# Changing a minibinder against an SMI1/KNR4 family protein

The target is a bacterial SMI1/KNR4 family protein.

Target sequence: MFSLNTAVRNFSNIYGQLSREEIDFGQIIIDKKILQDNEFIINYFFNLVTLNPQIHIGQPFNLIFASSKNRESLVGWPKGINIENYLYMASQNDEPILISKETFEIFSLRLGSEEPKKIASSLGDFIQTLSEIMTLSEKFFSKNINNDDYFILEDDEFIAEINAFFQLTKLSIEVKNFYGFFFE

Starting minibinder sequence: PSEVERVKDKVTDEVKEFLKKNGVDARVTAYVSDKKTKRFIIIIFLANEEDPKKTKELLKEFLEYLAKKYNAKIKVIILGDKVYVLVKVL

The two are predicted to dock like this:
Amino acid sequence: MFSLNTAVRNFSNIYGQLSREEIDFGQIIIDKKILQDNEFIINYFFNLVTLNPQIHIGQPFNLIFASSKNRESLVGWPKGINIENYLYMASQNDEPILISKETFEIFSLRLGSEEPKKIASSLGDFIQTLSEIMTLSEKFFSKNINNDDYFILEDDEFIAEINAFFQLTKLSIEVKNFYGFFFE
Amino acid sequence: PSEVERVKDKVTDEVKEFLKKNGVDARVTAYVSDKKTKRFIIIIFLANEEDPKKTKELLKEFLEYLAKKYNAKIKVIILGDKVYVLVKVL
């Protein structure tokens, strides 16, 4: 389990390597007094990310962190979802990734589904998992730098390493849901 | 917007319209994958009743037309129930 500060630093480092840009999210100093205000921590991270123009994580993903304006636009929400309980954080292929205001757990929502699925226990865990997969993908992009047509999701070796990564973490429901949302 | 972004938007719109005219039930999204090499990816999410192989065959001549129209190289890949259209603007 990773603190949000550690996860954001790891994310910043690998995002810079993949994009050849370094993004400094600053230091998030979290003590016990601040941890009681979970909305402050979440809003601080979102403000940090939205002040940097559109963070887009390409292959193996297509993930865009939402600006504050996009938090209100939830096209295709199923009828039974109470959007007041969630903050819109990001999209993967235009499908929402949400934070529960009650628990601060991370959820995905497929268009046409009846309910969100938990994909991480915390924002820190979510960001760290993204960073680890991005680190794995960087190895494959580096090996294939001379291949103009390289597409990582058709690389059987990459898929095998993704499958190994998820099997090594023990099968919790959120790990299964994360894998299903991003890779199935 | 850059040239690759404009071409991406136009090609994506034409692909959406073509699929709609041919009765293919799909959701389409696209993104620029590499600005320097002028590459973008279109992802076609097919409904359960649709066949990715038939959709790829249906698109073949249309995508050859689009490649000429936009001076681009196009590759089509099927991954599960999705059709990926990989485009490089020449």
């Amino acid at each position: 389990m990773f603190s949000l500060n550690t996860a954001v630093r790891n994310f910043s480092n690998i995002y810079g390597q993949l994009s050849r840009e370094e993004i400094d999210f600053g230091q998030i100093i979290i003590d016990k007094k601040i941890l009681q205000d979970n909305e402050f921590i979440i809003n601080y991270f979102f403000n940090l990310v939205t002040l940097n123009p559109q963070i887009h994580i390409g292959q193996p993903f297509n993930l865009i962190f939402a600006s504050s304006k996009n938090r209100e636009s939830l096209v295709g929400w199923p009828k039974g979802i109470n959007i007041e309980n969630y903050l819109y954080m990001a999209s993967q292929n235009d499908e929402p990734i949400l934070i529960s205001k009650e628990t601060f757990e991370i959820f995905s929502l497929r268009l046409g589904s009846e309910e969100p699925k938990k994909i991480a226990s915390s924002l820190g865990d979510f960001i760290q998992t993204l960073s680890e997969i991005m680190t794995l993908s960087e190895k494959f992009f580096s090996k294939n730098i001379n291949n103009d047509d390289y597409f990582i999701l058709e690389d059987d070796e990459f898929i095998a390493e993704i499958n190994a990564f998820f099997q090594l973490t023990k099968l919790s429901i959120e790990v299964k849901n994360f894998y299903g949302f991003f890779f199935e | 917007p850059s040239e690759v972004e404009r071409v991406k938007d136009k090609v994506t719109d034409e692909v959406k319209e073509f699929l709609k005219k041919n009765g293919v039930d799909a959701r389409v999204t696209a993104y620029v994958s590499d600005k320097k090499t002028k590459r973008f990816i279109i992802i076609i999410f097919l409904a359960n009743e649709e066949d990715p192989k038939k959709t790829k065959e249906l698109l073949k001549e249309f995508l050859e037309y689009l490649a000429k129209k936009y001076n681009a190289k196009i590759k089509v890949i099927i991954l599960g129930d999705k059709v990926y259209v990989l485009v490089k603007v020449l």

Every structure and every shift in binding described here is computed, not measured.

## 1. Y31→R

What is Y31→R predicted to do to the strength of the complex?

Prediction: It weakens it greatly. In the binder's first strand, Y31 rests against target H56 and N62. With arginine there, the binder has no reliable placement on the target. A flat aromatic ring probably suits this loop surface better than a flexible, charged chain. The starting design remains the current lead.

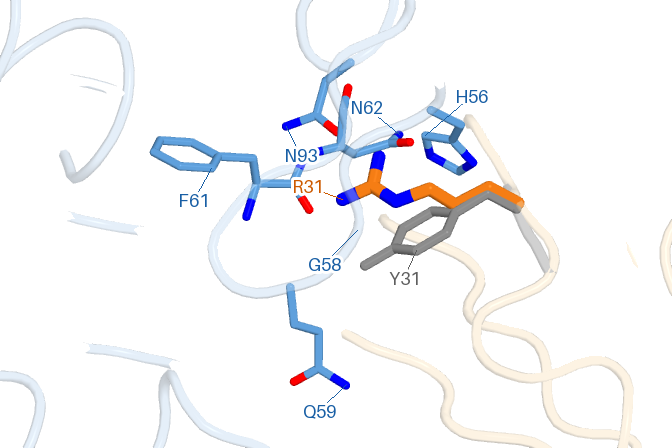
Y31→R laid onto the earlier design's pose, with the old side chain gray, the new one orange and target residues, including H56 and N62, blue. Each close-up shows one of several predicted models, with close polar atoms joined by dashes; only those that persist from model to model count as bonds in the text.

## 2. I77→Y

Does I77→Y raise predicted binding?

Prediction: It doesn't; it lowers it. Binder I77, in the third strand, lies against target F151 and E154. The tyrosine variant cannot be positioned with confidence, so its contacts are unknown, but the larger ring may crowd a space that fits a compact hydrophobic side chain. I77 stays.

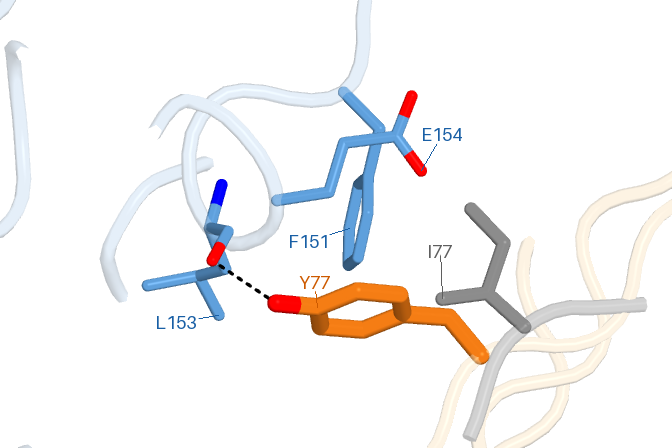
I77→Y beside target F151, L153 and E154.

## 3. F45→Y

Would you expect F45→Y to loosen the binder's modelled hold on the target?

Prediction: Yes, it loosens. The ring of F45, in the binder's second strand, leans on target N93. Tyrosine adds only a hydroxyl, yet the docking becomes uncertain. That group may lack room, or may have to shed water without finding a hydrogen-bond partner. F45 is kept.

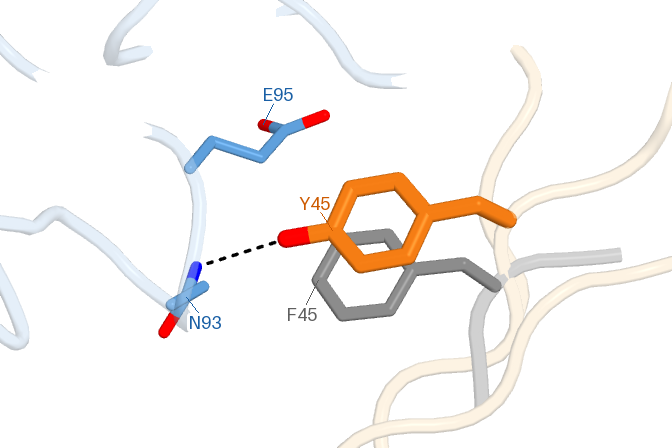
F45→Y with target N93 and E95.

## 4. K73→Y

Which word fits the predicted binding of the K73→Y variant: stronger or weaker?

Prediction: Weaker. Binder K73, in the third strand, forms a salt bridge with target D149. No convincing arrangement emerges for the variant. Tyrosine has no positive charge to offer this acidic loop, so loss of the charge pair is the likely cause. The change is dropped.

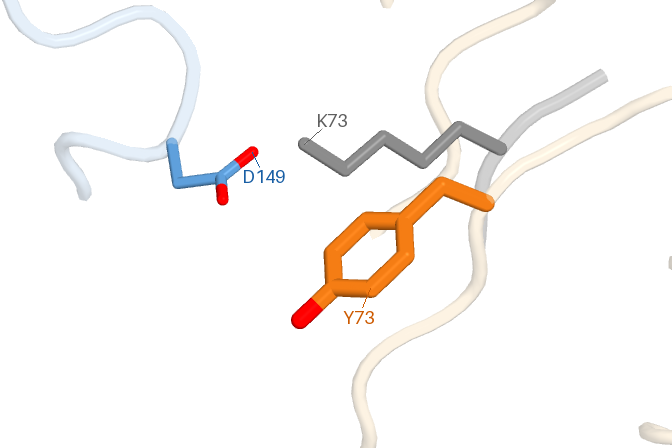
K73→Y with target D149.

## 5. Y31→V

Does Y31→V impair predicted binding to the target?

Prediction: Yes, binding is impaired. Valine generally suits a strand, but is probably too small to cover target H56 and N62 as binder Y31 does, and the variant has no well-defined bound position. Together with the arginine result, this suggests that the site prefers a broad ring. Y31 stays.

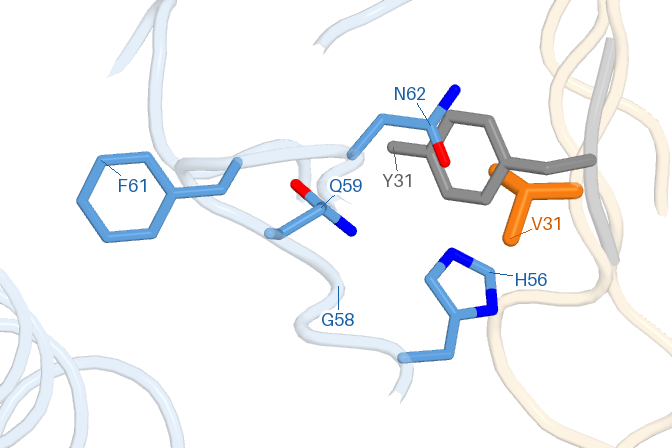
Y31→V near target H56, Q59, F61 and N62.

## 6. Y84→K

What does Y84→K do to the computed strength of the complex?

Prediction: It weakens it sharply. Y84, in the binder's fourth strand, sits against target F151 and L153. Where the lysine variant would sit is unclear. Trading an aromatic face for a charged tip probably leaves this hydrophobic patch poorly covered. The current lead keeps Y84.

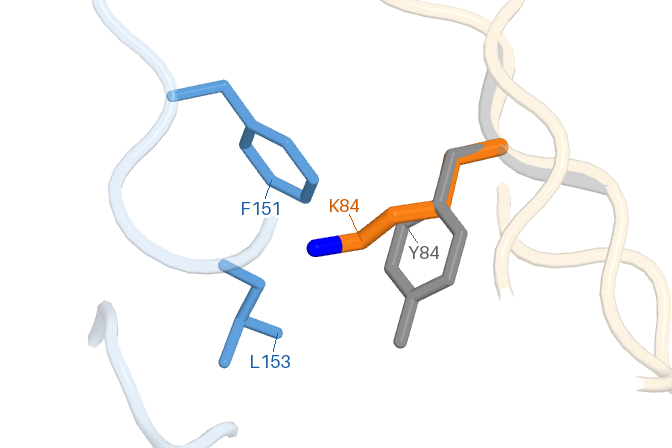
Y84→K laid onto the earlier design's pose, with target F151 and L153.

## 7. T29→A

Is T29→A expected to raise binding?

Prediction: No, it lowers it. Binder T29, in the first strand, touches target N93 and hydrogen-bonds to target D94. Alanine lacks the hydroxyl for such a bond and offers less surface, which may be why the variant finds no clear position on the target. T29 is retained.

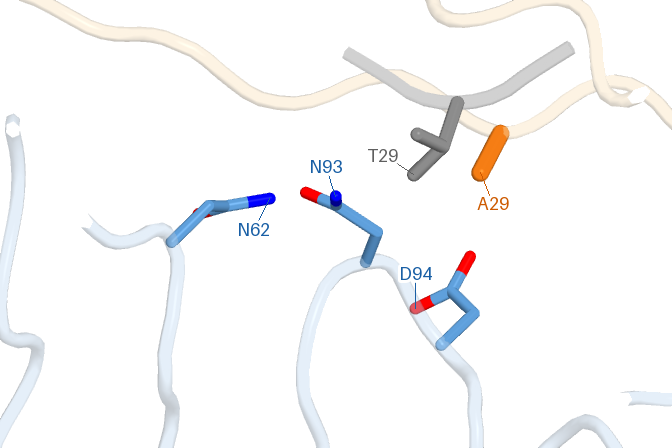
T29→A with target N62, N93 and D94.

## 8. L86→E

Would you expect L86→E to loosen the predicted hold?

Prediction: Yes, considerably. In the binder's fourth strand, L86 meets the ring of target F151. With glutamate, the geometry of the complex is in doubt. A carboxylate is costly to bury against a hydrophobic ring, and the acidic residues on this part of the target may repel it too. L86 stays.

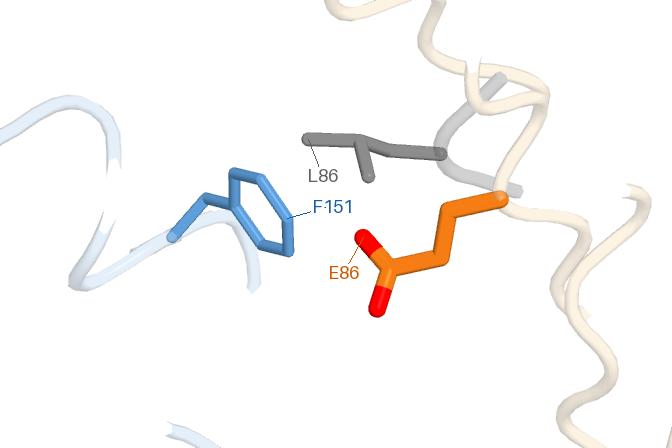
L86→E with target F151.

## 9. L79→I

Is the modelled binding of the L79→I variant stronger or weaker?

Prediction: Much stronger. Binder L79, in the third strand, contacts target F151 and L153, whereas I79 keeps only L153, so the contacts alone do not explain the gain. Isoleucine branches close to the backbone and favors strands, and it may steady this part of the sheet. The L79→I variant becomes the current lead.

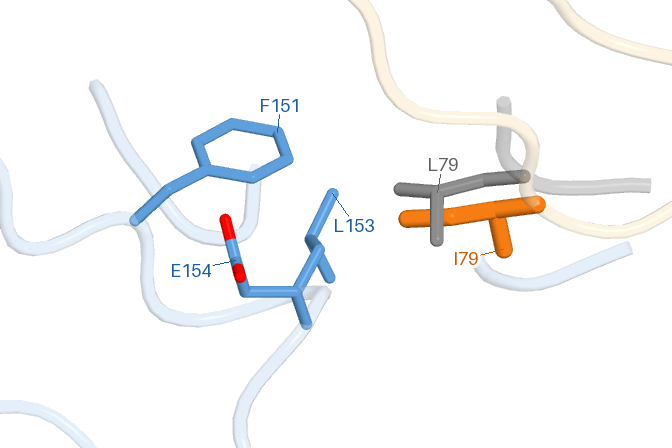
L79→I beside target F151, L153 and E154.

## 10. R39→T

Does R39→T impair computed binding?

Prediction: Yes, severely. In the current lead, R39 of the second strand lies along target D148, hydrogen-bonds to its backbone and forms salt bridges with D148 and D149. The threonine variant cannot be placed reliably. Its short side chain probably fails to reach this target loop. The change is discarded.

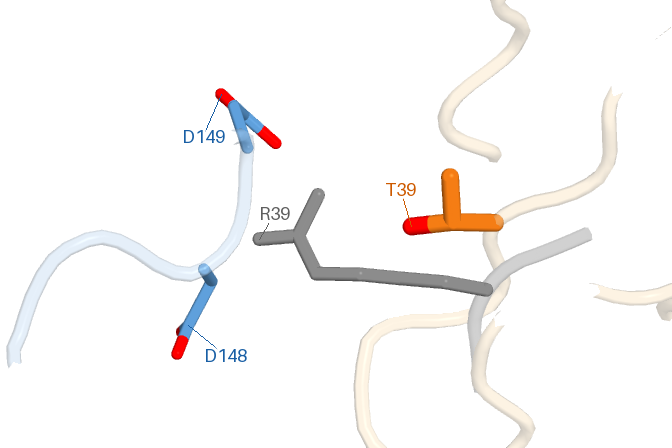
R39→T with target D148 and D149.

## 11. T29→K

What does T29→K do to the predicted strength of the complex?

Prediction: It weakens it greatly. Binder T29 fits against target N93 while hydrogen-bonding to D94. Lysine could in principle pair with that aspartate, but no dependable bound arrangement appears. Since alanine also loses ground, the site seems to call for a side chain that is both small and polar. T29 stays.

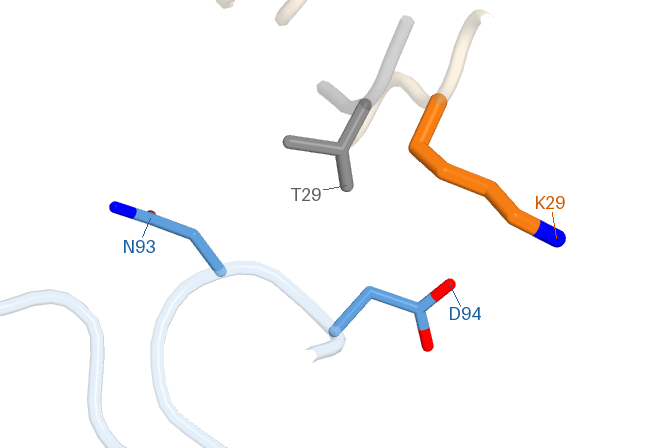
T29→K with target N93 and D94.

## 12. K36→Q

Does K36→Q raise modelled binding?

Prediction: It doesn't; binding falls. Position 36 lies in a binder loop, and neither lysine nor glutamine makes lasting contact with the target, so direct contacts offer no explanation. Removing a positive charge may reduce longer-range attraction to the acidic target surface. K36 is kept.

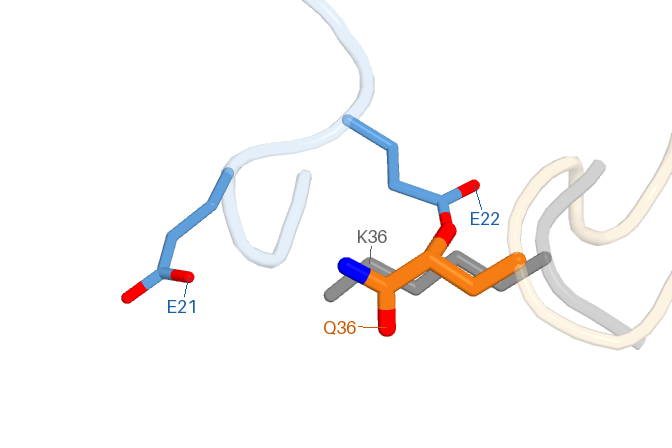
K36→Q with target E21 and E22.

## 13. R39→H

Would you expect R39→H to loosen the binder's computed hold?

Prediction: No, the hold is about the same. Like arginine, binder H39 rests on target D148 and hydrogen-bonds to its backbone. The salt bridges give way to a hydrogen bond with target D149, and binder T37 gains contact with D148. Salt bridges here therefore seem dispensable if the loop is engaged in another way. The current lead is unchanged.

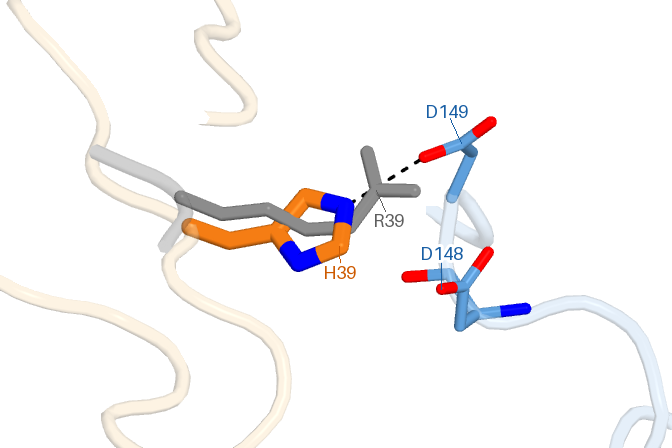
R39→H with target D148 and D149.

## 14. R27→I

Which describes the predicted binding of the R27→I variant: stronger or weaker?

Prediction: Weaker. In the current lead, R27 of the first strand hydrogen-bonds to the backbone of target N93, lies against E95 and L111, and forms a salt bridge with E95. Isoleucine retains only the L111 contact.

Elsewhere, binder I43 picks up target N93 and binder F45 picks up target E95 and L111, while binder I41 loses target Q59. The added packing apparently does not make up for the lost polar interactions. R27 stays.

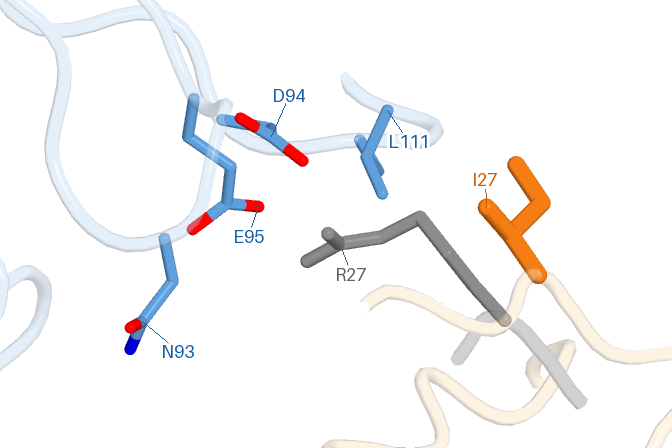
R27→I among target N93, D94, E95 and L111.

## 15. K75→F

Is K75→F predicted to impair binding?

Prediction: Yes, by a wide margin. Binder K75, in the third strand, makes a salt bridge with E154 on a target helix. The variant's position on the target is unresolved. Phenylalanine probably deprives the glutamate of its partner while setting a bulky nonpolar ring beside it. K75 is retained.

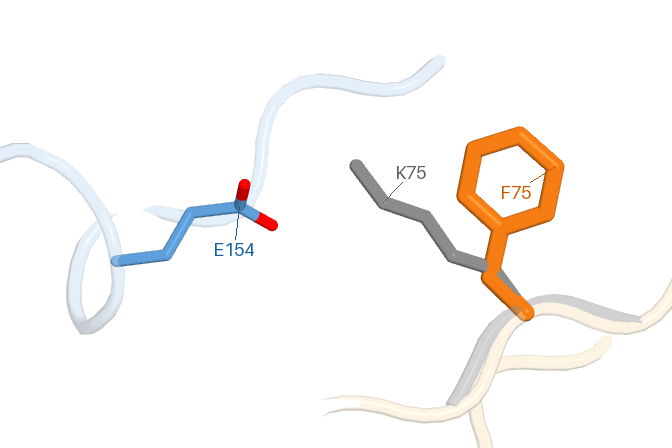
K75→F laid onto the earlier design's pose, with target E154.

## 16. R39→K

What does R39→K do to the modelled strength of the complex?

Prediction: It strengthens it. Binder K39 only grazes target D148, giving up arginine's backbone hydrogen bond and its salt bridges to D148 and D149. Meanwhile, binder K88 gains packing against D148.

These contacts do not readily explain the improvement. Lysine's slimmer tip may let neighboring residues settle against the loop while preserving reach that threonine lacks. R39→K joins L79→I in the current lead.

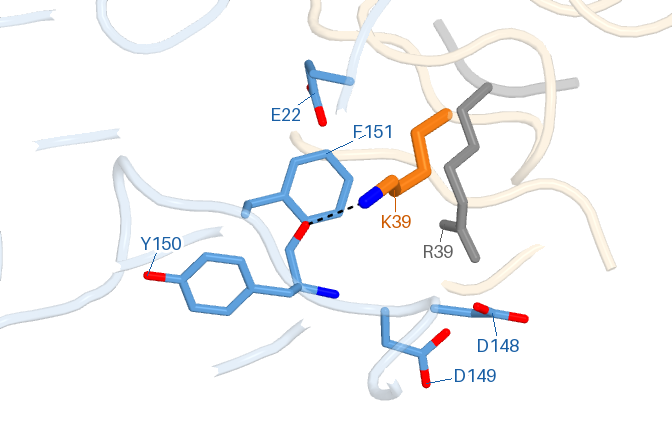
R39→K with target D148, D149, Y150 and F151.

## 17. S33→A

Does S33→A raise predicted binding?

Prediction: It does. Serine and alanine at this position in the binder's first strand both just brush target Q59, so no new contact accounts for the gain. One possibility is that alanine avoids the cost of partly burying an unpaired hydroxyl. S33→A is carried into the current lead.

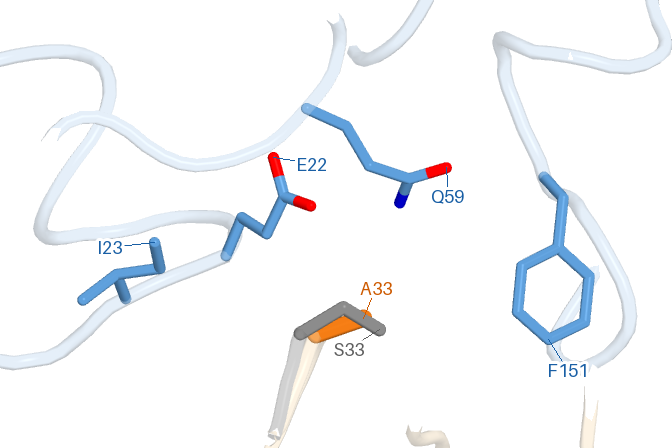
S33→A with target E22, I23, Q59 and F151.

## 18. I43→W

Would you expect I43→W to loosen the modelled hold on the target?

Prediction: Yes, it loosens a great deal. Binder I43, in the second strand, rests on target N93. Tryptophan keeps that contact and extends to target F61 and N62, while binder Y31 gains contact with target G58 and a hydrogen bond to the backbone of Q59.

The broader contact does not explain the loss, though the large ring may strain the fit between the sheet and the target loops. I43 stays.

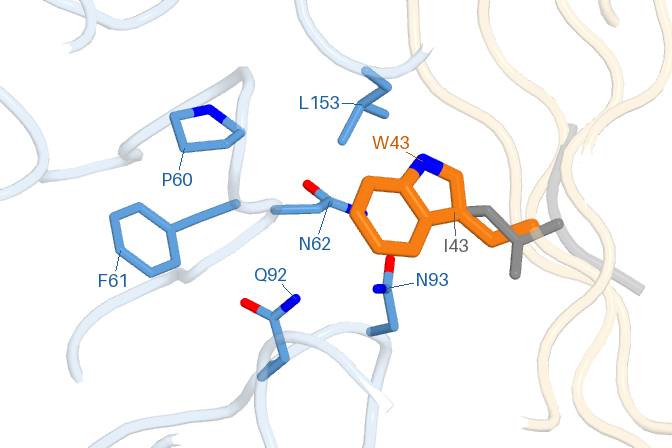
I43→W among target residues including F61, N62 and N93.

## The final design and what the target wants

The best design overall carries S33→A + R39→K + L79→I. It is predicted to bind far better than the starting design, and its interface is modelled with confidence.

Final sequence: PSEVERVKDKVTDEVKEFLKKNGVDARVTAYVADKKTKKFIIIIFLANEEDPKKTKELLKEFLEYLAKKYNAKIKVIIIGDKVYVLVKVL

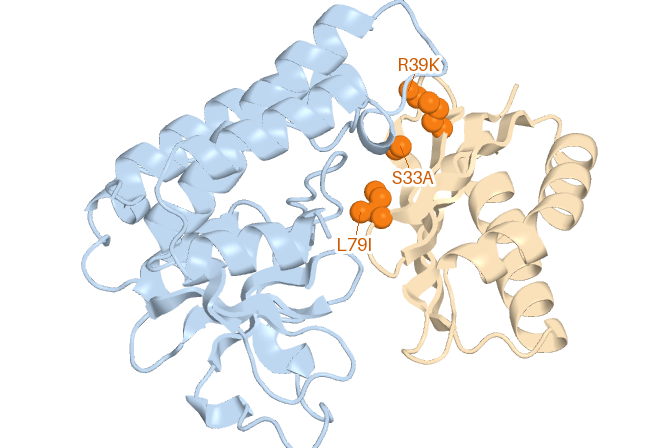
The whole final complex, with the target pale blue, the binder pale orange and the side chains from S33→A + R39→K + L79→I as orange spheres.

The predictions favor a binder sheet that covers target F151 and L153 with hydrophobic side chains, here I41, I77, I79, Y84 and L86. Shape matters: isoleucine is preferred to leucine at 79 and to tyrosine at 77.

Around that patch, they favor positive side chains facing the target's acidic residues. Binder K73 pairs with D149, K75 with E154 and R27, in the final complex, with D94. Lysine is also preferred to glutamine at binder position 36. At 39, histidine matches arginine and lysine does best; in the final complex it hydrogen-bonds to the backbone of target Y150 and lies against F151.

Along the target loops bearing H56, N62, N93 and D94, the favored binder residues are a small hydrogen-bonding threonine at 29, an aromatic tyrosine at 31, alanine at 33, a compact isoleucine at 43 and phenylalanine at 45.

The predictions argue against putting charge at binder positions 84 or 86, replacing the salt-bridging residues at 27, 73 or 75 with hydrophobic or aromatic ones, shortening 39 to threonine, and adding bulk at 29, 43, 45 or 77. They appear to reward a comfortable fit more than extra contact.